# A nanobody interface on a Micrococcales response regulator

The nanobody covers a surface of this Micrococcales response regulator in which a largely nonpolar helix face lies beside a cluster of arginines and a rim of loops. None of the binders described here has been made or assayed; their structures and the effects on binding are all predictions.

Target sequence: MRRHALRSAVVIEDDDGIRALISAVLERAGLSVIEAANGHDGIEAVHGSDPEIVTVDIRMPGIDGFETTRRIREISDAVVIVLSARAADADEVESLRAGADVYVQKPFRPRELGALIDERLRERA

Starting nanobody: QVQLQESGGGLVQPGGSLRLSCAASGFTLGDYLMSWVRQAPGEGREWVSTIDVDGDDTYYADSVEGRFTIARDNVKNTLYLLMDSLKSDDTAVYYCARIDWLDDGPVFYYWGQGTQVTVSS

Predicted starting complex, target first:
Amino acid sequence: MRRHALRSAVVIEDDDGIRALISAVLERAGLSVIEAANGHDGIEAVHGSDPEIVTVDIRMPGIDGFETTRRIREISDAVVIVLSARAADADEVESLRAGADVYVQKPFRPRELGALIDERLRERA
Amino acid sequence: QVQLQESGGGLVQPGGSLRLSCAASGFTLGDYLMSWVRQAPGEGREWVSTIDVDGDDTYYADSVEGRFTIARDNVKNTLYLLMDSLKSDDTAVYYCARIDWLDDGPVFYYWGQGTQVTVSS
Repeated sequence: MRRHALRSAVVIEDDDGIRALISAVLERAGLSVIEAANGHDGIEAVHGSDPEIVTVDIRMPGIDGFETTRRIREISDAVVIVLSARAADADEVESLRAGADVYVQKPFRPRELGALIDERLRERA
Repeated sequence: QVQLQESGGGLVQPGGSLRLSCAASGFTLGDYLMSWVRQAPGEGREWVSTIDVDGDDTYYADSVEGRFTIARDNVKNTLYLLMDSLKSDDTAVYYCARIDWLDDGPVFYYWGQGTQVTVSS
């Protein structure tokens, strides 16, 4: 099943409060959000919901965001946005090699993330 | 040096209202994403609301949307949470928190001491 009538997103972030904030930004953009606190649960959520957008935090316990992104790309054509506060070119390169569509580095404001998401959804339509 | 001091909590009946304040010192409050986070007895911390630096962009948890309003006075360097239609489930210690961008991503880095809100039936 390639797309749902209702657009959905998966947020993969281990910090409960930050995850809730990112979810609120995505909901403001009109998406139905499924949250995951780690990469493994995130991959399962992507498989189960076939989302339009996935946000992935790079630094997580367990499997990290690069491996999470790689596994997601094996099963999904969603727009994968990797979030990191680090200004490391190697992290950006590795994210894109893993299959991320966007690497967002520090700092971004919630409004700017929302605008990026709107832009990427328009490009897919 | 960075300090956040909450006040305005208290005992209120269901359906009542409160205004919480958070006085910030050691930094310019308008330069940061500022949040309210609460913790009910025996539970983890729950994100409540965040306000962006421009003051017009506000976000709320589903559990409080339509009832709570986050606001900021940059002249007084003070953050507010206006709480209406309070329910027993809103009983918690409310914390003011600053979001910082660290190497590992965004995080609630500085916290206040909290102010108790109790909604009794």

Residues are numbered sequentially along each chain, without an antibody numbering scheme. In the starting model, the binder's CDR2 loop sets Asp52, Asp54 and Asp57 against the cluster of target Arg28, Arg109 and Arg111. Binder Trp47, Thr50 and Tyr59 cover the helix around target Leu21, while CDR3 reaches target Ile18 and the neighbouring loops. Each trial makes substitutions in the binder and is compared with the baseline, the best design up to that point.

## The loop rim and the arginine cluster

Trial 1 combines Leu33Ile, Trp101Arg, Asp104Gly and Phe108His, and is predicted to be strongly deleterious. In the baseline, binder Trp101 lies against target Ala85, Lys106, Pro107 and Phe108, while the binder's own Phe108 covers target Gly17 and Ile18. The variant cannot be placed reliably, so its contacts are unknown. Exchanging these hydrophobic rings for charged or polar groups is a plausible cause.

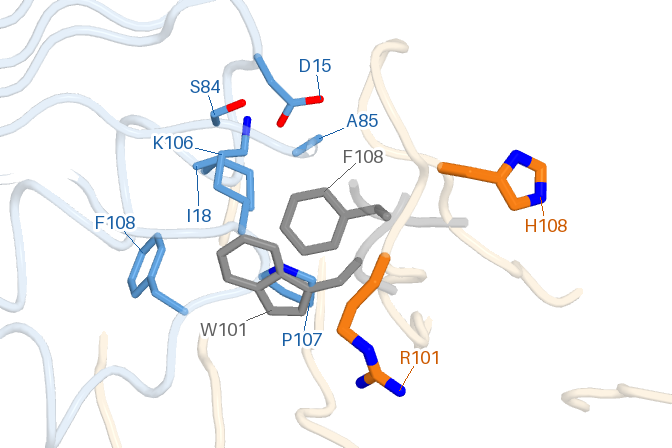
Trp101Arg and Phe108His near target Ile18, Ala85 and Lys106 to Phe108, with old side chains in gray, new ones in orange and target residues in blue. Dashes in these pictures mark polar contacts in a single prediction; a bond that most other predictions lack is treated as absent in the text.

Val53Met, Asp57Ser, Leu102Asp and Asp104Thr make up trial 2, which is predicted to be deleterious. Binder Asp57 forms salt bridges with target Arg28 and Arg111 and a hydrogen bond to the latter's backbone, whereas the short, neutral serine only grazes Arg111. The new Met53 and Thr104 rest on target Arg109 and Arg59, respectively, but apparently do not compensate for the lost charge pairing.

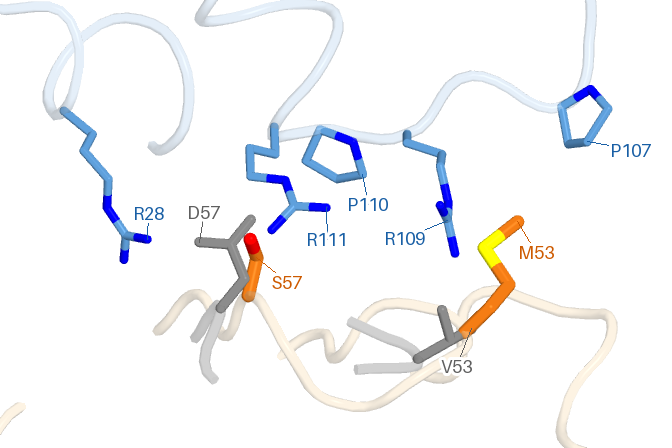
Asp57Ser and Val53Met beside target Arg28, Arg109 and Arg111.

In trial 3, the set Asp52Asn, Asp54Pro, Asp103Gly and Asp104Arg is predicted to be strongly deleterious. The baseline pairs binder Asp52 with target Arg109, and binder Asp54 with both Arg109 and Arg111, while binder Asp103 touches target Arg86. No dependable model of the variant complex emerges. Removing acids and adding a base probably suits this arginine-rich surface poorly, and proline may also distort CDR2.

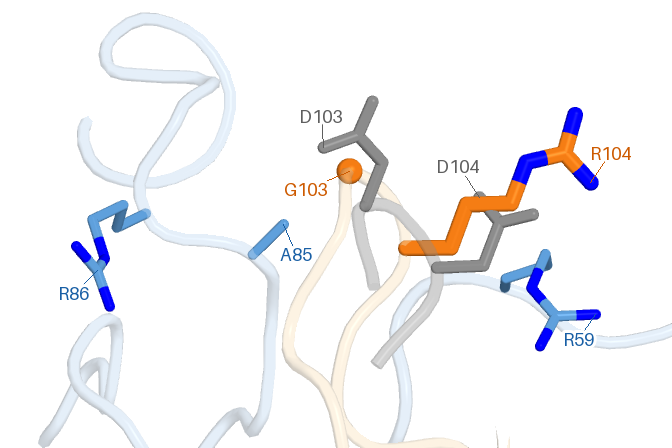
Asp104Arg and Asp103Gly with target Arg59, Ala85 and Arg86.

## The surface around target Pro110

Trial 4 pairs Leu33Phe with Asp56Ser, and the effect is predicted to be strongly deleterious. Binder Leu33 sits against target Pro110, and binder Asp56 has only marginal contact with target Arg111. The variant's position is uncertain. A rigid phenyl ring may not fit where leucine does, although the loss of a negative charge near the arginines could also matter.

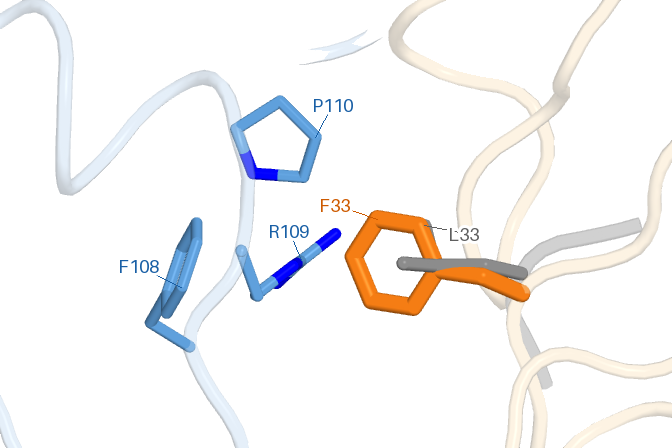
Leu33Phe next to target Phe108, Arg109 and Pro110.

Asp52Trp, Asp57Tyr, Val107Leu and Phe108Trp, introduced together in trial 5, are predicted to be strongly deleterious. Bulky neutral rings replace aspartates that pair with target Arg28, Arg109 and Arg111, and the binder side chains beside target Ile18 grow larger. With no reliable arrangement for the variant, lost charge pairing and crowding remain inferences.

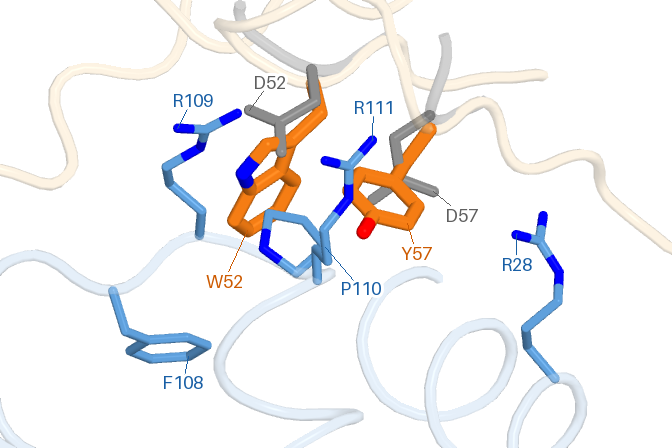
Asp52Trp and Asp57Tyr near target Arg28, Arg109 and Arg111, with the variant superimposed on the earlier design's pose.

Trial 6 brings in Leu33Phe, Tyr59Gln, Trp101Met and Leu102Phe; this combination is predicted to be strongly deleterious. Binder Tyr59 spans target Leu21, Ala24, Val25, Arg28 and Pro110, linking the helix face to the arginine cluster. Glutamine offers no comparable flat surface, nor does methionine in place of Trp101. The variant has no trustworthy placement, and because it shares Leu33Phe with trial 4, the missing rings cannot be singled out.

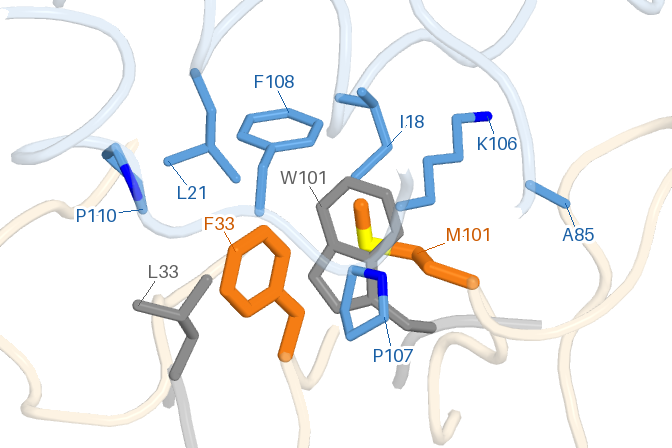
Trp101Met and Leu33Phe among target Ile18, Leu21, Lys106, Pro107, Phe108 and Pro110.

For trial 7, the substitutions are Asp52Glu, Asp57Tyr, Gly105Ile and Pro106Phe, jointly predicted to be deleterious. Binder Glu52 keeps the salt bridge to target Arg109 and reaches the backbone of Arg111, while binder Phe106 meets target Ile18 and Lys106. The new Tyr57 lies against target Arg28 and Arg111 but cannot balance their charge, and binder Tyr59 loses its packing against Arg28. As in trial 2, added contact seems a poor exchange for the acid at position 57. The starting design remains the baseline.

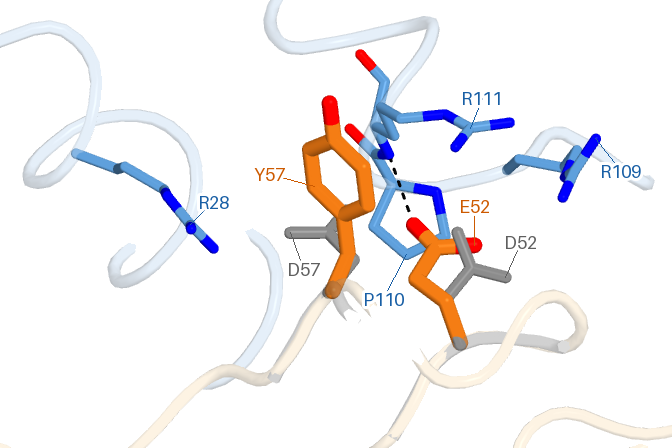
Asp52Glu and Asp57Tyr with target Arg28, Arg109, Pro110 and Arg111.

## The CDR2 turn and the helix face

Trial 8 introduces Val53Leu, Asp54Leu, Gly55Asp and Leu102Gly, and is predicted to be beneficial. Binder position 54 gives up its salt bridges to target Arg109 and Arg111, but its leucine rests on Arg109 and the new Asp55 pairs with Arg111. In effect, the acid moves one place along the loop. This may suit arginine, which offers a hydrocarbon stem as well as a charged tip. Binder Leu53 and Gly102 make little or no contact, leaving their roles unexplained. All four substitutions enter the baseline.

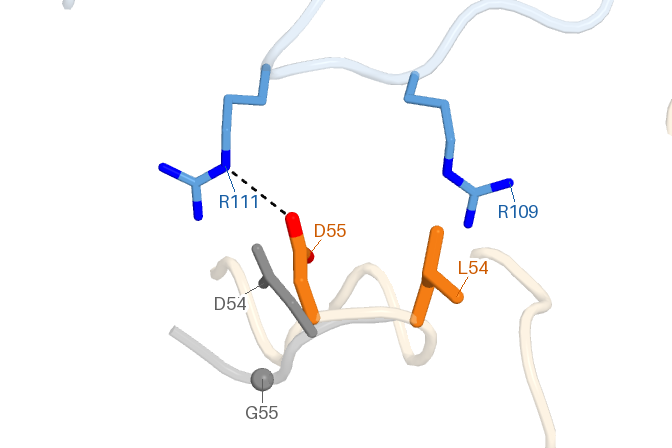
Asp54Leu and Gly55Asp beside target Arg109 and Arg111.

Against this baseline, Leu33Gly, Asp57Ser and Phe108Leu in trial 9 are predicted to be strongly deleterious. Glycine loses the contact with target Pro110, and serine forfeits the salt bridges to target Arg28 and Arg111. Binder Tyr59 also loses a hydrogen bond to Arg28 acquired in trial 8. Since binder Leu108 still covers target Gly17 and Ile18, positions 33 and 57 are the likelier causes.

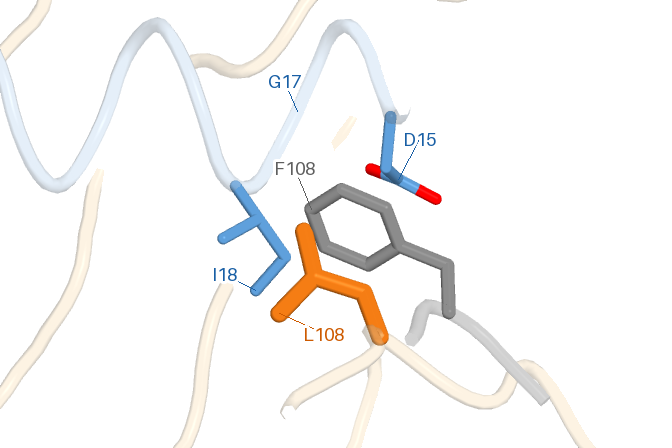
Phe108Leu with target Asp15, Gly17 and Ile18.

Trial 10, comprising Tyr59Glu, Gly105Val, Pro106Glu and Val107Tyr, is predicted to be strongly deleterious. In the baseline, binder Tyr59 covers the helix face and binder Pro106 touches target Ile18, Lys106 and Phe108. The variant yields no credible complex. Despite the nearby basic residues, glutamate is probably costly to bury against these largely nonpolar patches.

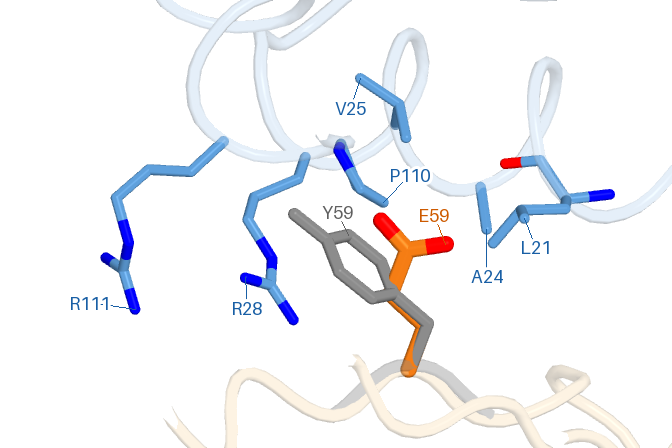
Tyr59Glu near target Leu21, Ala24, Val25, Arg28 and Pro110, with the variant overlaid on the earlier design's pose.

The combination of Asp55Pro, Ile99Arg and Phe108His in trial 11 is predicted to be strongly deleterious. At binder position 55, a backbone hydrogen bond replaces the salt bridge to target Arg111. Target Ile18 meanwhile loses much of its cover: binder Arg99 only brushes it, His108 makes no lasting contact, and Pro106 no longer rests there. Both weaker charge pairing and exposure of this hydrophobic side chain may contribute.

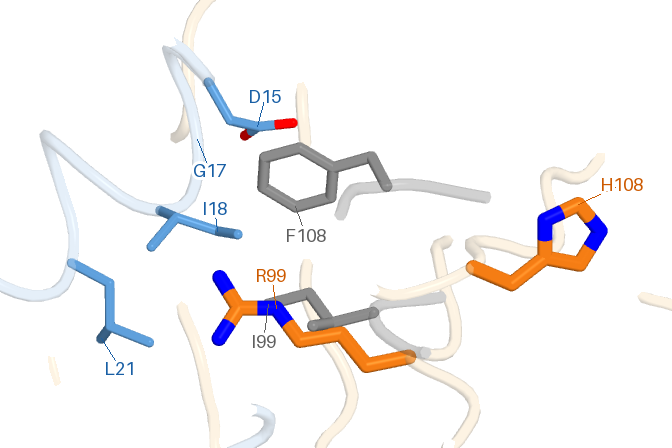
Ile99Arg and Phe108His near target Asp15, Gly17, Ile18 and Leu21.

## Target Arg111 and the edge at Asp15 and Arg59

Trial 12 applies Asp55Tyr, Pro106Tyr and Val107Met to the trial 8 design, and the result is predicted to be beneficial. Binder Tyr55 trades the salt bridge for packing against target Arg109 and Arg111 and a hydrogen bond to Glu112. In CDR3, Tyr106 meets target Arg59, Met107 touches target Asp15 and Ile18, and the unchanged binder Tyr109 gains a hydrogen bond to Asp15. The wider footprint appears to outweigh the loss of polar bonds to target Arg28 and of binder Trp101's contact with target Phe108. This variant becomes the baseline.

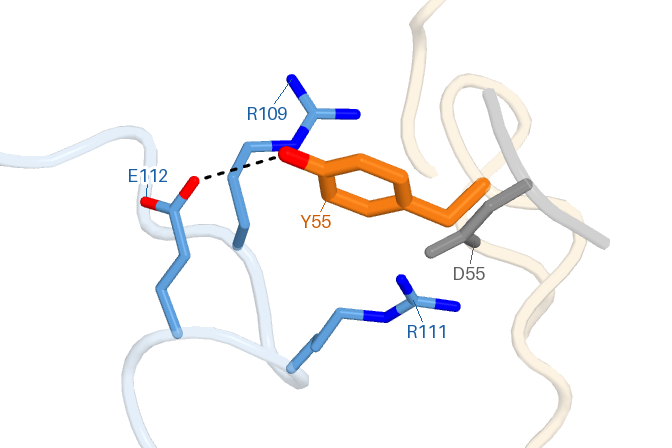
Asp55Tyr with target Arg109, Arg111 and Glu112.

The reversions Tyr55Asp and Met107Val form trial 13 and are predicted to be beneficial. Binder Asp55 now pairs with target Arg109 and Arg111, and the smaller Val107 still reaches target Asp15 and Ile18. Binder Asp57 and Tyr59 recover their polar bonds to target Arg28, and Trp101 again meets target Phe108. Both reversions are kept. The new baseline differs from the trial 8 design only by Pro106Tyr, which isolates that substitution as a predicted gain, perhaps because it lets CDR3 settle along this edge.

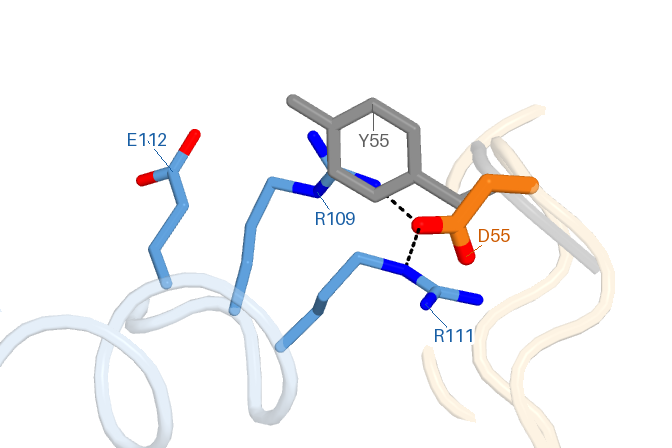
Tyr55Asp with target Arg109, Arg111 and Glu112.

In trial 14, Asp57Ala, Tyr106Pro and Val107Glu are predicted to be strongly deleterious. Alanine cannot pair with target Arg28 or Arg111, and proline leaves target Arg59 for Ile18 and Phe108. The glutamate scarcely reaches target Ile18 and loses contact with Asp15, whose like charge may repel it. Packing gained by binder Asp104 and Phe108 apparently does not offset these losses.

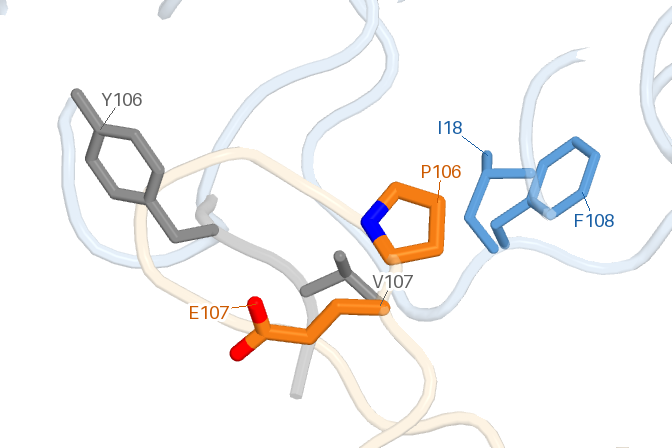
Tyr106Pro and Val107Glu near target Ile18 and Phe108, with the old binder superimposed on the new pose.

Trial 15 consists of Leu53Val, Asp55Gly and Tyr106Gly, and is predicted to be deleterious. Binder Val53 gains contact with target Arg109, but Gly55 has no carboxylate for the arginines and Gly106 only skims target Arg59. The glycines may also loosen both loops. The baseline is retained.

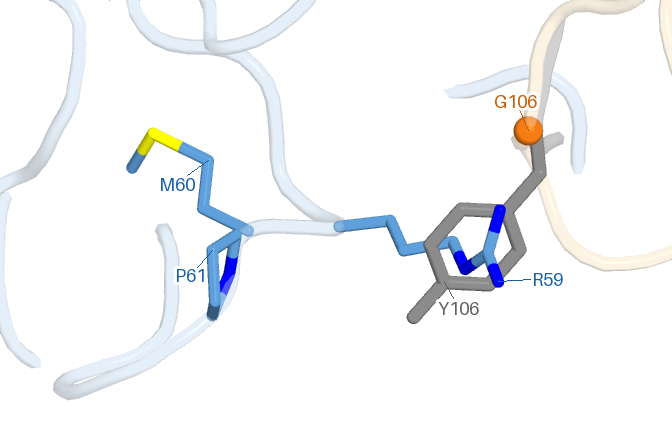
Tyr106Gly beside target Arg59, Met60 and Pro61.

## The interface as a whole

The best design overall comes from trial 13. It carries Val53Leu, Asp54Leu, Gly55Asp, Leu102Gly and Pro106Tyr, has a confidently modelled interface, and is predicted to be a large improvement on the start.

Final nanobody: QVQLQESGGGLVQPGGSLRLSCAASGFTLGDYLMSWVRQAPGEGREWVSTIDLLDDDTYYADSVEGRFTIARDNVKNTLYLLMDSLKSDDTAVYYCARIDWGDDGYVFYYWGQGTQVTVSS

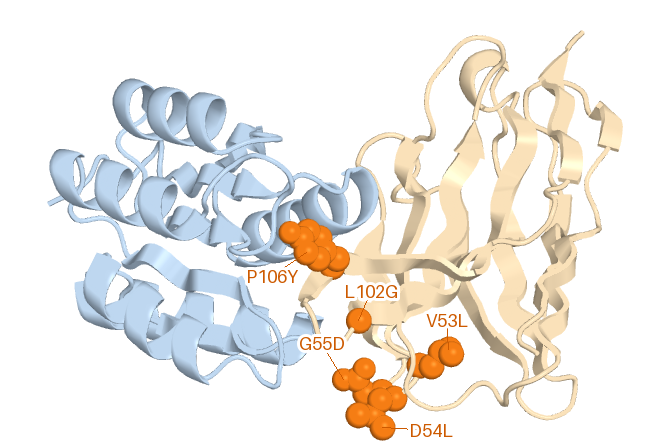
The whole final complex, with the target in pale blue, the binder in pale orange and side chains that differ from the start as orange spheres.

The predictions favor acids at binder positions 52, 55 and 57, facing target Arg28, Arg109 and Arg111, with leucine accommodated at 54. Over the nonpolar surface, they favor keeping binder Leu33 on target Pro110, Tyr59 across the helix, Ile99 and Val107 on target Ile18, and Trp101 against the loop rim. Binder Trp47 and Thr50 also cover the helix but are never varied. Tyrosine at binder position 106, reaching target Arg59, has the most direct support; the other preferences are inferred from grouped substitutions.

The predictions disfavor removing the charge of binder Asp57, changing the size of Leu33, or replacing the binder's rings at 59, 101 and 108. They also disfavor charged side chains at binder positions 59, 99, 101, 106 and 107. In these models, negative charge is best placed opposite the arginine cluster, with hydrophobic or aromatic side chains over the helix and adjoining loops.